# Shaping a minibinder against a DUF4325 domain-containing protein

The surface that the binder covers on this DUF4325 domain-containing protein is mostly helical, with a few loop residues. It mixes nonpolar side chains with polar and charged ones.

Target sequence: MEILTISVFNTVGTPFCVEADDGQKVYELIKKALQENKKVKVSFQNVEMLTSAFLNAAIGQLYKDFSEEEIKNNLSVDNIAKEDASLLKRVVITAKLYYKDPQKMEKSINEILGE

Starting sequence of the 67-residue minibinder: SEDEIISRIKELYALLAVLRYDPKMKELRKKIIRRIRELLSQVKRKTPLLDAIKNYVDEVEEEDEQN

The two are predicted to dock like this:
């Protein structure tokens, strides 16, 4: 099984990965590779800044198109700073809930905000 | 601690990003934005990420007011 490496820096063209539109570019590459039954490694080498807007567009959206198991088995990330990995994890948790049941997620968030 | 406040800001930021374009979630986004602004006012540390979060919150709020 061949692993396709997608360089976020080479895809976006800047170390500042802050815009959803740039995240969309990464998402399209990941989506195509997963649709072709490839394993994908997303590399954040040379990326200096990551935002939730970018990460949701690039990674969070995948949970709209693919099951959690498909993503777990076929997508990995590399060269991500600990703080950025934490941010990505939060985006992923949120995206999983949202695409599974948006109204249930809304209820949970209202409870979190009220506490 | 300031680290705990920033961690909570990042949590709310991730929620806002996922919910940004769902017209059904407009009122929820307003609540999230209000909480992010409250937490940001408690943070003295200035980082590029916190600046990006502030700008993003402004952008989302402005979009919601236009729609």
């Amino acid at each position: 099984m061949e692993i396709l490496t997608i360089s976020v820096f080479n895809t976006v063209g800047t170390p500042f990965c802050v815009e959803a539109d740039d995240g969309q570019k990464v998402y399209e590459l990941i989506k195509k590779a997963l649709q072709e039954n490839k394993k994908v490694k997303v590399s954040f080498q040379n990326v200096e800044m990551l935002t939730s807007a970018f990460l949701n567009a690039a990674i969070g959206q995948l949970y709209k198109d693919f099951s959690e198991e498909e993503i777990k088995n076929n997508l990995s990330v590399d060269n991500i700073a600990k703080e950025d990995a934490s941010l990505l994890k939060r985006v992923v948790i949120t995206a999983k809930l949202y695409y599974k049941d948006p109204q249930k997620m809304e209820k949970s968030i209202n409870e979190i905000l009220g506490e | 601690s300031e680290d705990e406040i920033i961690s909570r800001i990042k949590e709310l930021y991730a929620l806002l990003a996922v919910l940004r374009y769902d017209p059904k979630m407009k009122e929820l986004r307003k609540k999230i934005i209000r909480r992010i602004r409250e937490l940001l006012s408690q943070v003295k540390r200035k980082t590029p990420l916190l600046d990006a979060i502030k700008n993003y919150v402004d952008e989302v709020e402005e979009e919601d007011e236009q729609n």

All structures and outcomes here are computed predictions, untested by experiment. Each step mutates the incumbent, the best binder design so far.

## Step 1: L to I at position 28

Once L becomes I at position 28, the binder is predicted to grip about as tightly as the starting design, which remains the incumbent. That design has no reliable placement on the target. In the variant, I28 in helix 2 rests against target E106 and I109, without evident benefit.

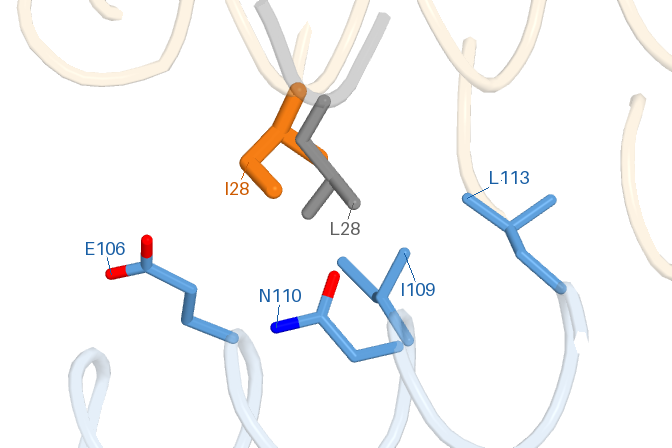
L to I at position 28, with the old side chain gray, the new one orange, and target E106, I109, N110 and L113 blue. In every panel, a dashed line is a polar contact in that particular model; the discussion ignores those that don't recur across predictions.

## Step 2: A to G at position 14, K to P at position 31

Relative to the incumbent, these mutations weaken the predicted association and are dropped. Neither design is placed reliably, so contacts cannot explain the result. Glycine and proline both tend to destabilize helices, and may do so here in helices 1 and 2.

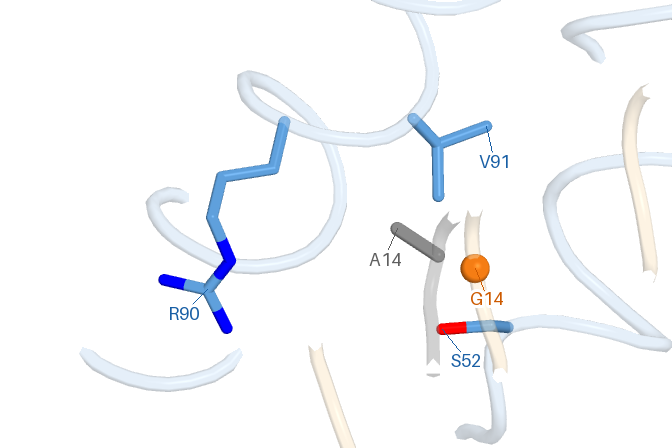
A to G at position 14, with target S52, R90 and V91.

## Step 3: I to L at position 32, E to K at position 59

Modelled with the target, this double variant appears a far stronger binder and becomes the incumbent. The binder now has a defined placement: L32 in helix 2 lies against target I109 and L113, while K59 in helix 3 forms a salt bridge with target E19, which the old glutamate might have repelled. Either mutation, or both, could account for the gain.

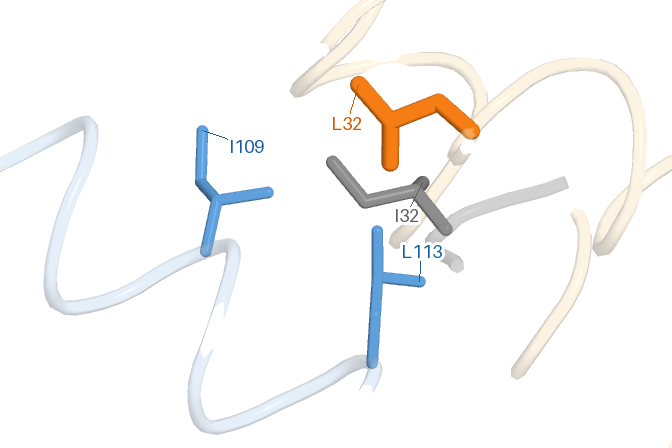
I to L at position 32, with target I109 and L113.

## Step 4: L to K at position 15

With L changed to K at position 15, the binder is expected to grip more tightly, and the mutation is kept. In helix 1, leucine meets target I109; lysine reaches I112 too, plausibly using its long hydrocarbon stem. Binder Y21 also gains contact with target A57. The improvement comes despite binder E63 approaching the similarly charged target D21.

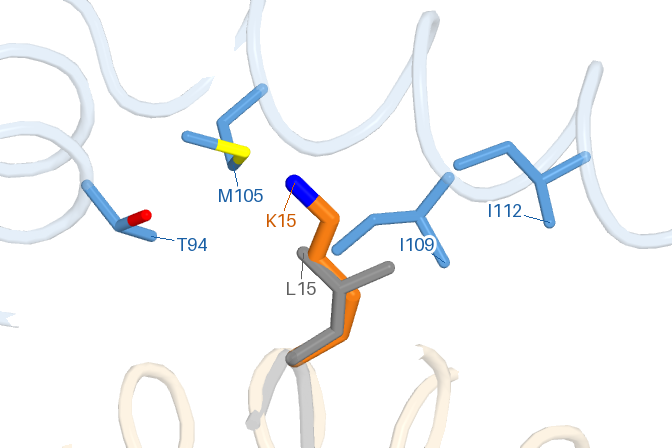
L to K at position 15, with target T94, M105, I109 and I112.

## Step 5: P to K at position 48

Compared with the incumbent, P to K at position 48 greatly weakens the computed association and is discarded. Both residues touch target M49, but binder V18 loses target A95. Proline's rigidity may help set helix 3 in a way that matters across the interface.

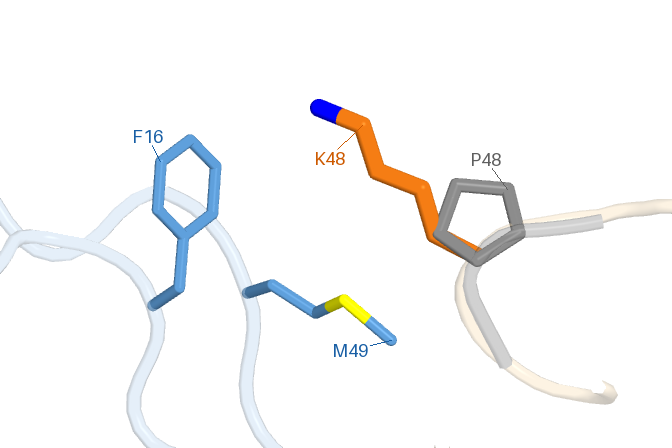
P to K at position 48, with target F16 and M49.

## Step 6: V to I at position 18

The V to I variant at position 18 looks a far weaker binder in the model, so valine stays. From helix 1, valine contacts target N56, T94, A95 and Y98; isoleucine loses N56. The site may have no room for an extra carbon.

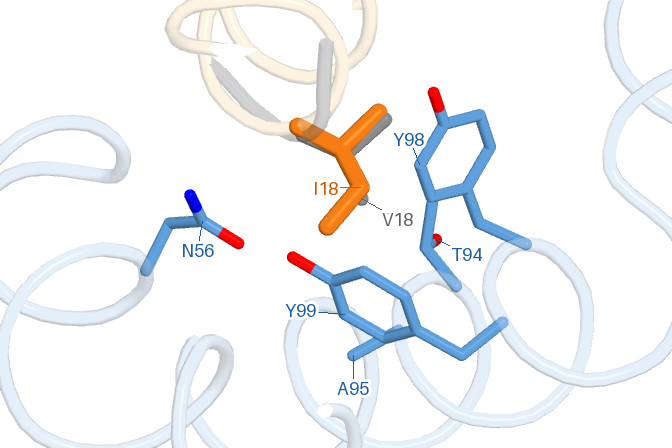
V to I at position 18, with target N56, T94, A95 and Y98.

## Step 7: E to L at position 11

After E becomes L at position 11, the predicted grip is about the same, and the incumbent stands. Either side chain only grazes target I112, so the added hydrophobic surface probably finds little to cover.

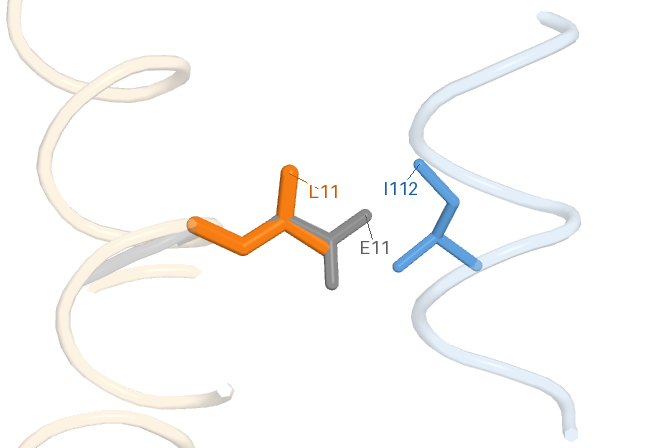
E to L at position 11, with target I112.

## Step 8: L to M at position 49

Against the incumbent, L to M at position 49 sharply weakens the modelled association and is dropped. Methionine keeps leucine's contact with target M49 and adds T51, but binder V18 loses target A95 and binder Y21 loses target A57. A longer side chain on helix 3 may unseat other parts of the binder.

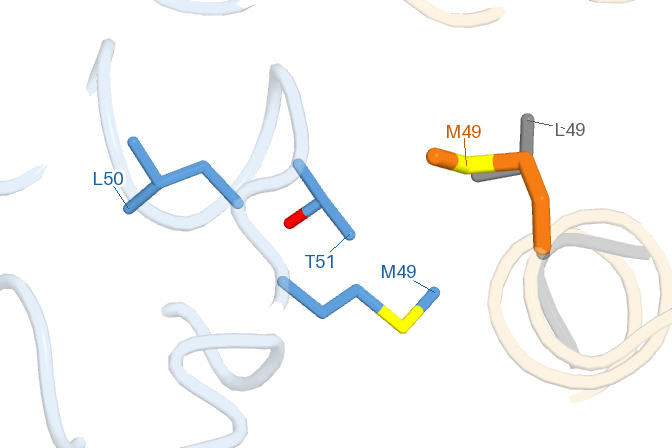
L to M at position 49, with target M49, L50 and T51.

## Step 9: Y to S at position 13, M to K at position 25

This double variant, modelled in the complex, seems a much weaker binder and is rejected. Binder Y13 covers target T51, S52 and A53, hydrogen bonding to T51 and the A53 backbone; serine bonds to S52 instead. The loop residue M25 lies against target Y98, P102 and E106; lysine offers only a salt bridge to E106.

Elsewhere, binder S7 and A14 gain target R90, while binder L19 loses target I109 and binder Y21 loses target A57 and Q61. New polar bonds apparently fail to repay the lost packing, though neither mutation can be blamed alone.

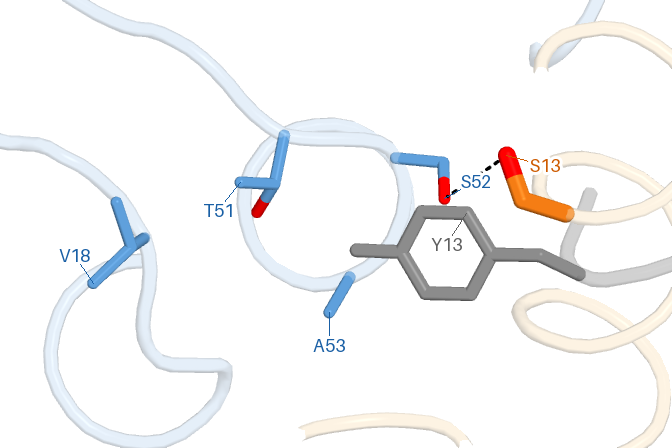
Y to S at position 13, with target V18, T51, S52 and A53.

## Step 10: V to Q at position 18

Once V becomes Q at position 18, the binder is predicted to grip far more loosely, and valine is retained. Glutamine keeps target T94 and Y98 and hydrogen bonds to the T94 backbone, but gives up N56 and A95; binder A17 gains target S52. Together with step 6, this suggests a site that suits compact valine better than longer side chains, polar or not.

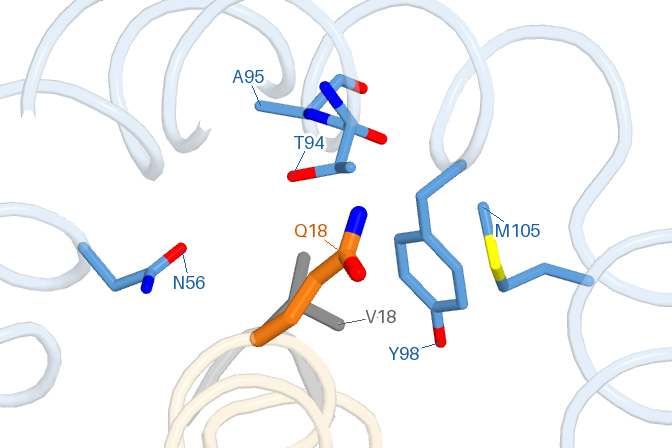
V to Q at position 18, with target N56, T94, A95 and Y98.

## Step 11: R to Q at position 20

Relative to the incumbent, R to Q at position 20 strengthens the predicted association and is carried forward. Arginine in helix 1 has no lasting target contact, and glutamine merely brushes target A20. The contacts do not explain the gain.

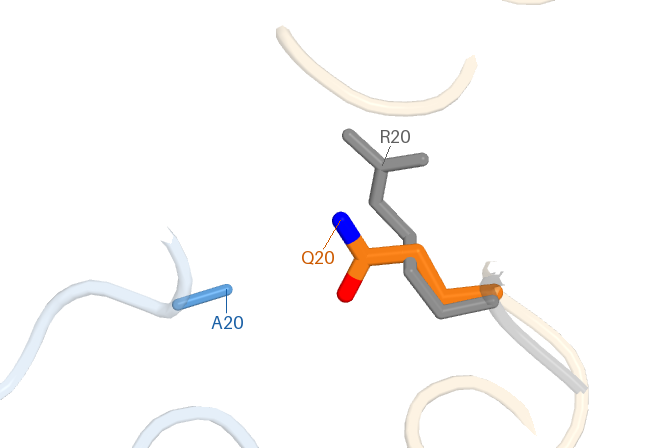
R to Q at position 20, with target A20.

## Step 12: R to K at position 35

The modelled R to K variant at position 35 seems no different as a binder, so arginine stays. Both lean on target L113 from helix 2, but lysine lacks arginine's hydrogen bond to that residue's backbone. The bond appears to contribute little.

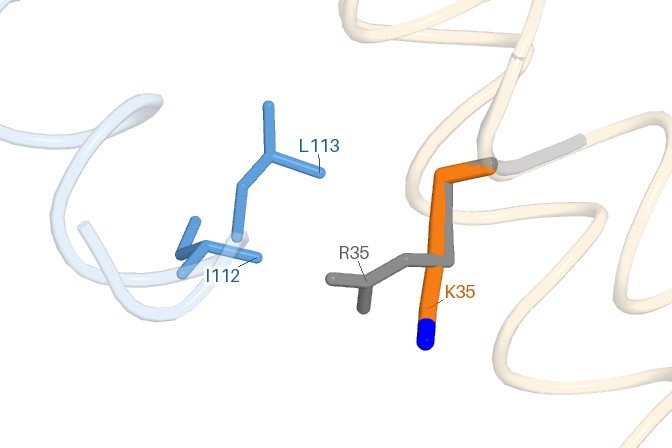
R to K at position 35, with target I112 and L113.

## Step 13: K to R at position 31

With K changed to R at position 31, the expected grip roughly matches the incumbent's, and lysine remains. Lysine's packing and salt bridge with target E115 give way to a hydrogen bond with N110 and contact with L113, apparently an even trade.

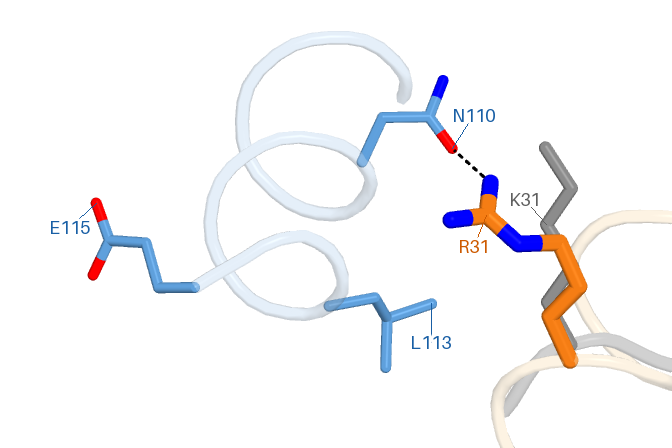
K to R at position 31, with target N110, L113 and E115.

## Step 14: A to I at position 14

Compared with the incumbent, A to I at position 14 strengthens the computed association and is adopted. Alanine hardly reaches target S52, whereas isoleucine nestles against L87, R90, V91 and T94. Covering this largely nonpolar patch from helix 1 probably supplies the gain. Binder K15 also renews its contact with target I112, while binder Y13 loses its bond to the target A53 backbone.

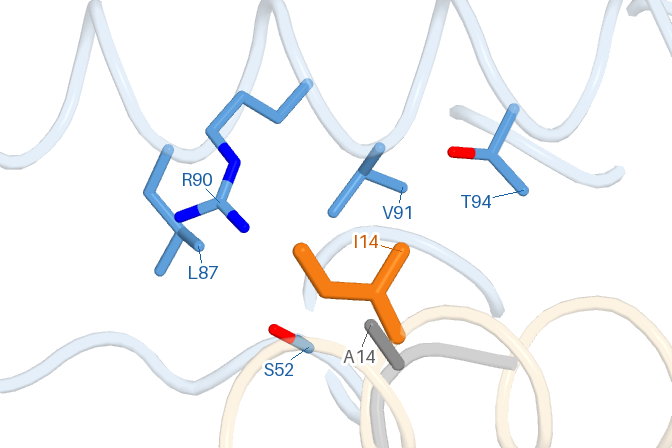
A to I at position 14, with target L87, R90, V91 and T94.

## Step 15: L to G at position 12, Y to T at position 13

In the modelled complex, this double variant appears a weaker binder and is set aside. Glycine loses leucine's faint contact with target I112 and L113. Threonine only skims target S52, giving up tyrosine's broad packing and bond to T51. Binder I14 gains target S52, and binder R35 loses its bond to target L113. The missing ring, a less stable helix, or both may be responsible.

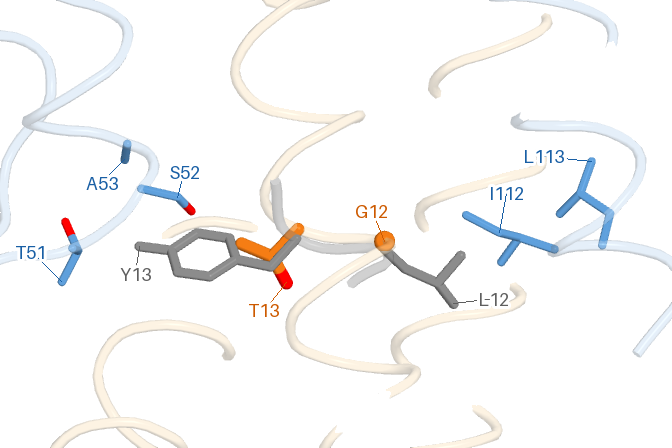
Y to T at position 13 and L to G at position 12, with target T51, S52, A53, I112 and L113.

## Step 16: A to L at position 17

Once A becomes L at position 17, the binder is predicted to hold far more loosely, so alanine stays. Leucine preserves the backbone hydrogen bond to target N56 and adds packing against S52, A53 and N56. However, binder Y13, one helical turn away, loses target T51 and S52. The larger side chain seems to crowd out its neighbor.

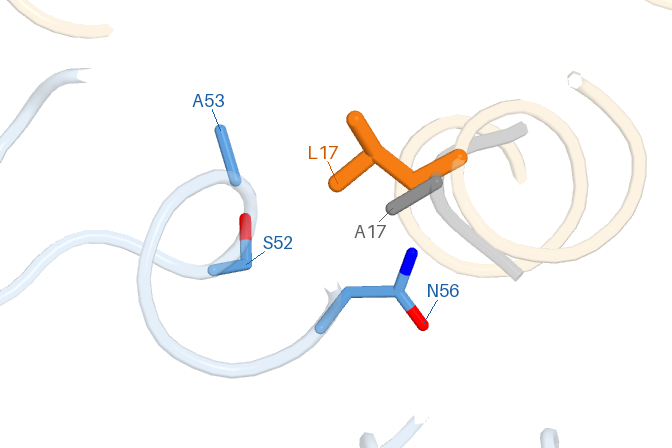
A to L at position 17, with target S52, A53 and N56.

## Step 17: K to F at position 31

K to F at position 31 leaves the predicted association essentially unaltered and is not kept. In the current incumbent, lysine bonds to target N110 and touches L113; phenylalanine retains only L113. Binder R8 and E11 gain target I112 and binder L12 gains target I109, while binder L19, L32 and R35 lose interactions with target I109 or L113. These shifts along one target helix appear to cancel.

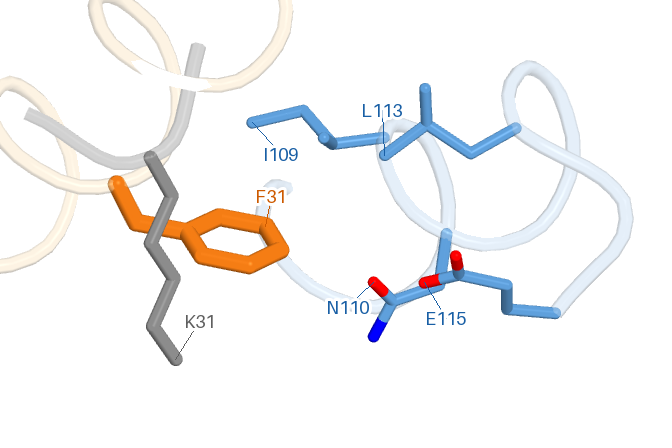
K to F at position 31, with target I109, N110, L113 and E115.

## Step 18: K to E at position 10, L to I at position 32

Modelled with the target, this double variant seems about as strong a binder as the incumbent, which stands. Neither residue at position 10 makes a persistent target contact. Isoleucine at 32 keeps target I109 but loses L113. Tolerance of this reversal hints that K59 matters in step 3, although the other changes prevent a clean test.

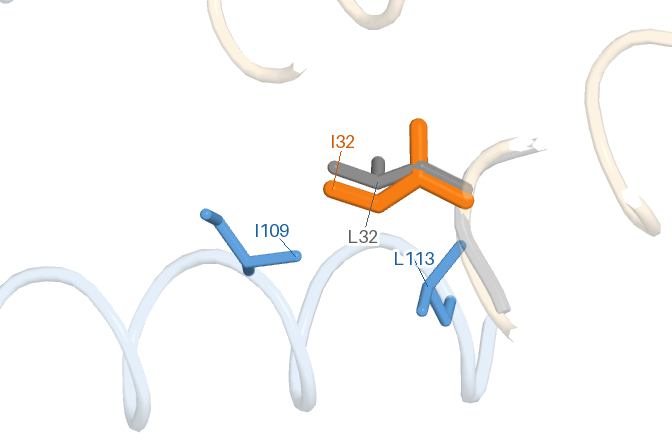
L to I at position 32, with target I109 and L113.

## What the target wants from a binder

The best design is the incumbent from step 14, predicted to bind far better than the start and with a confidently modelled interface. It carries A to I at position 14, L to K at 15, R to Q at 20, I to L at 32 and E to K at 59.

Final sequence: SEDEIISRIKELYIKLAVLQYDPKMKELRKKLIRRIRELLSQVKRKTPLLDAIKNYVDKVEEEDEQN

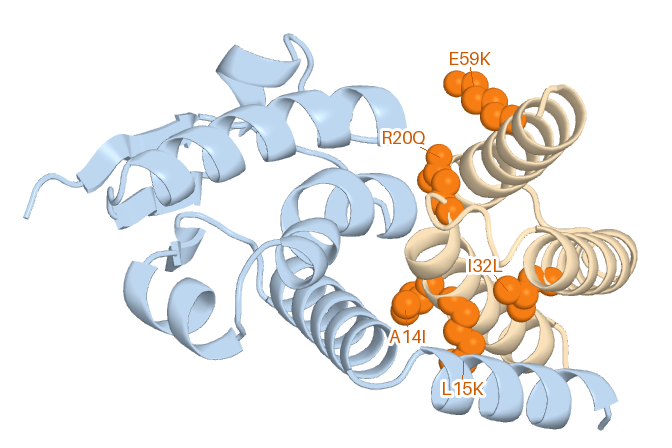
The final complex, with the target pale blue, the binder pale orange and side chains that differ from the start as orange spheres.

The predictions favor a closely fitted binder helix 1: aromatic Y13 over target T51 to A53, branched nonpolar I14 against target L87 and V91, small A17 beside target N56, and compact V18 against target T94, A95 and Y98. They also prefer long K15 across target I109 and I112, and Q20 for reasons that remain unclear.

In the binder's loop, Y21 covers target A57 and Q61, while D22 and M25 meet target Y98. Helix 2 presents nonpolar L28 and L32 to target I109 and tolerates the side-chain exchanges tried singly at 28, 31 and 35. On helix 3, the predictions favor P48 and L49 against target M49, with positive K59 facing target E19.

They argue against enlarging positions 17 and 18, against lysine at 48 or methionine at 49, and, on the weaker evidence of paired mutations, against removing the ring at 13 or introducing glycine or proline into helices 1 and 2. A new contact tends to be a poor bargain when it displaces the packing of binder Y13 or V18.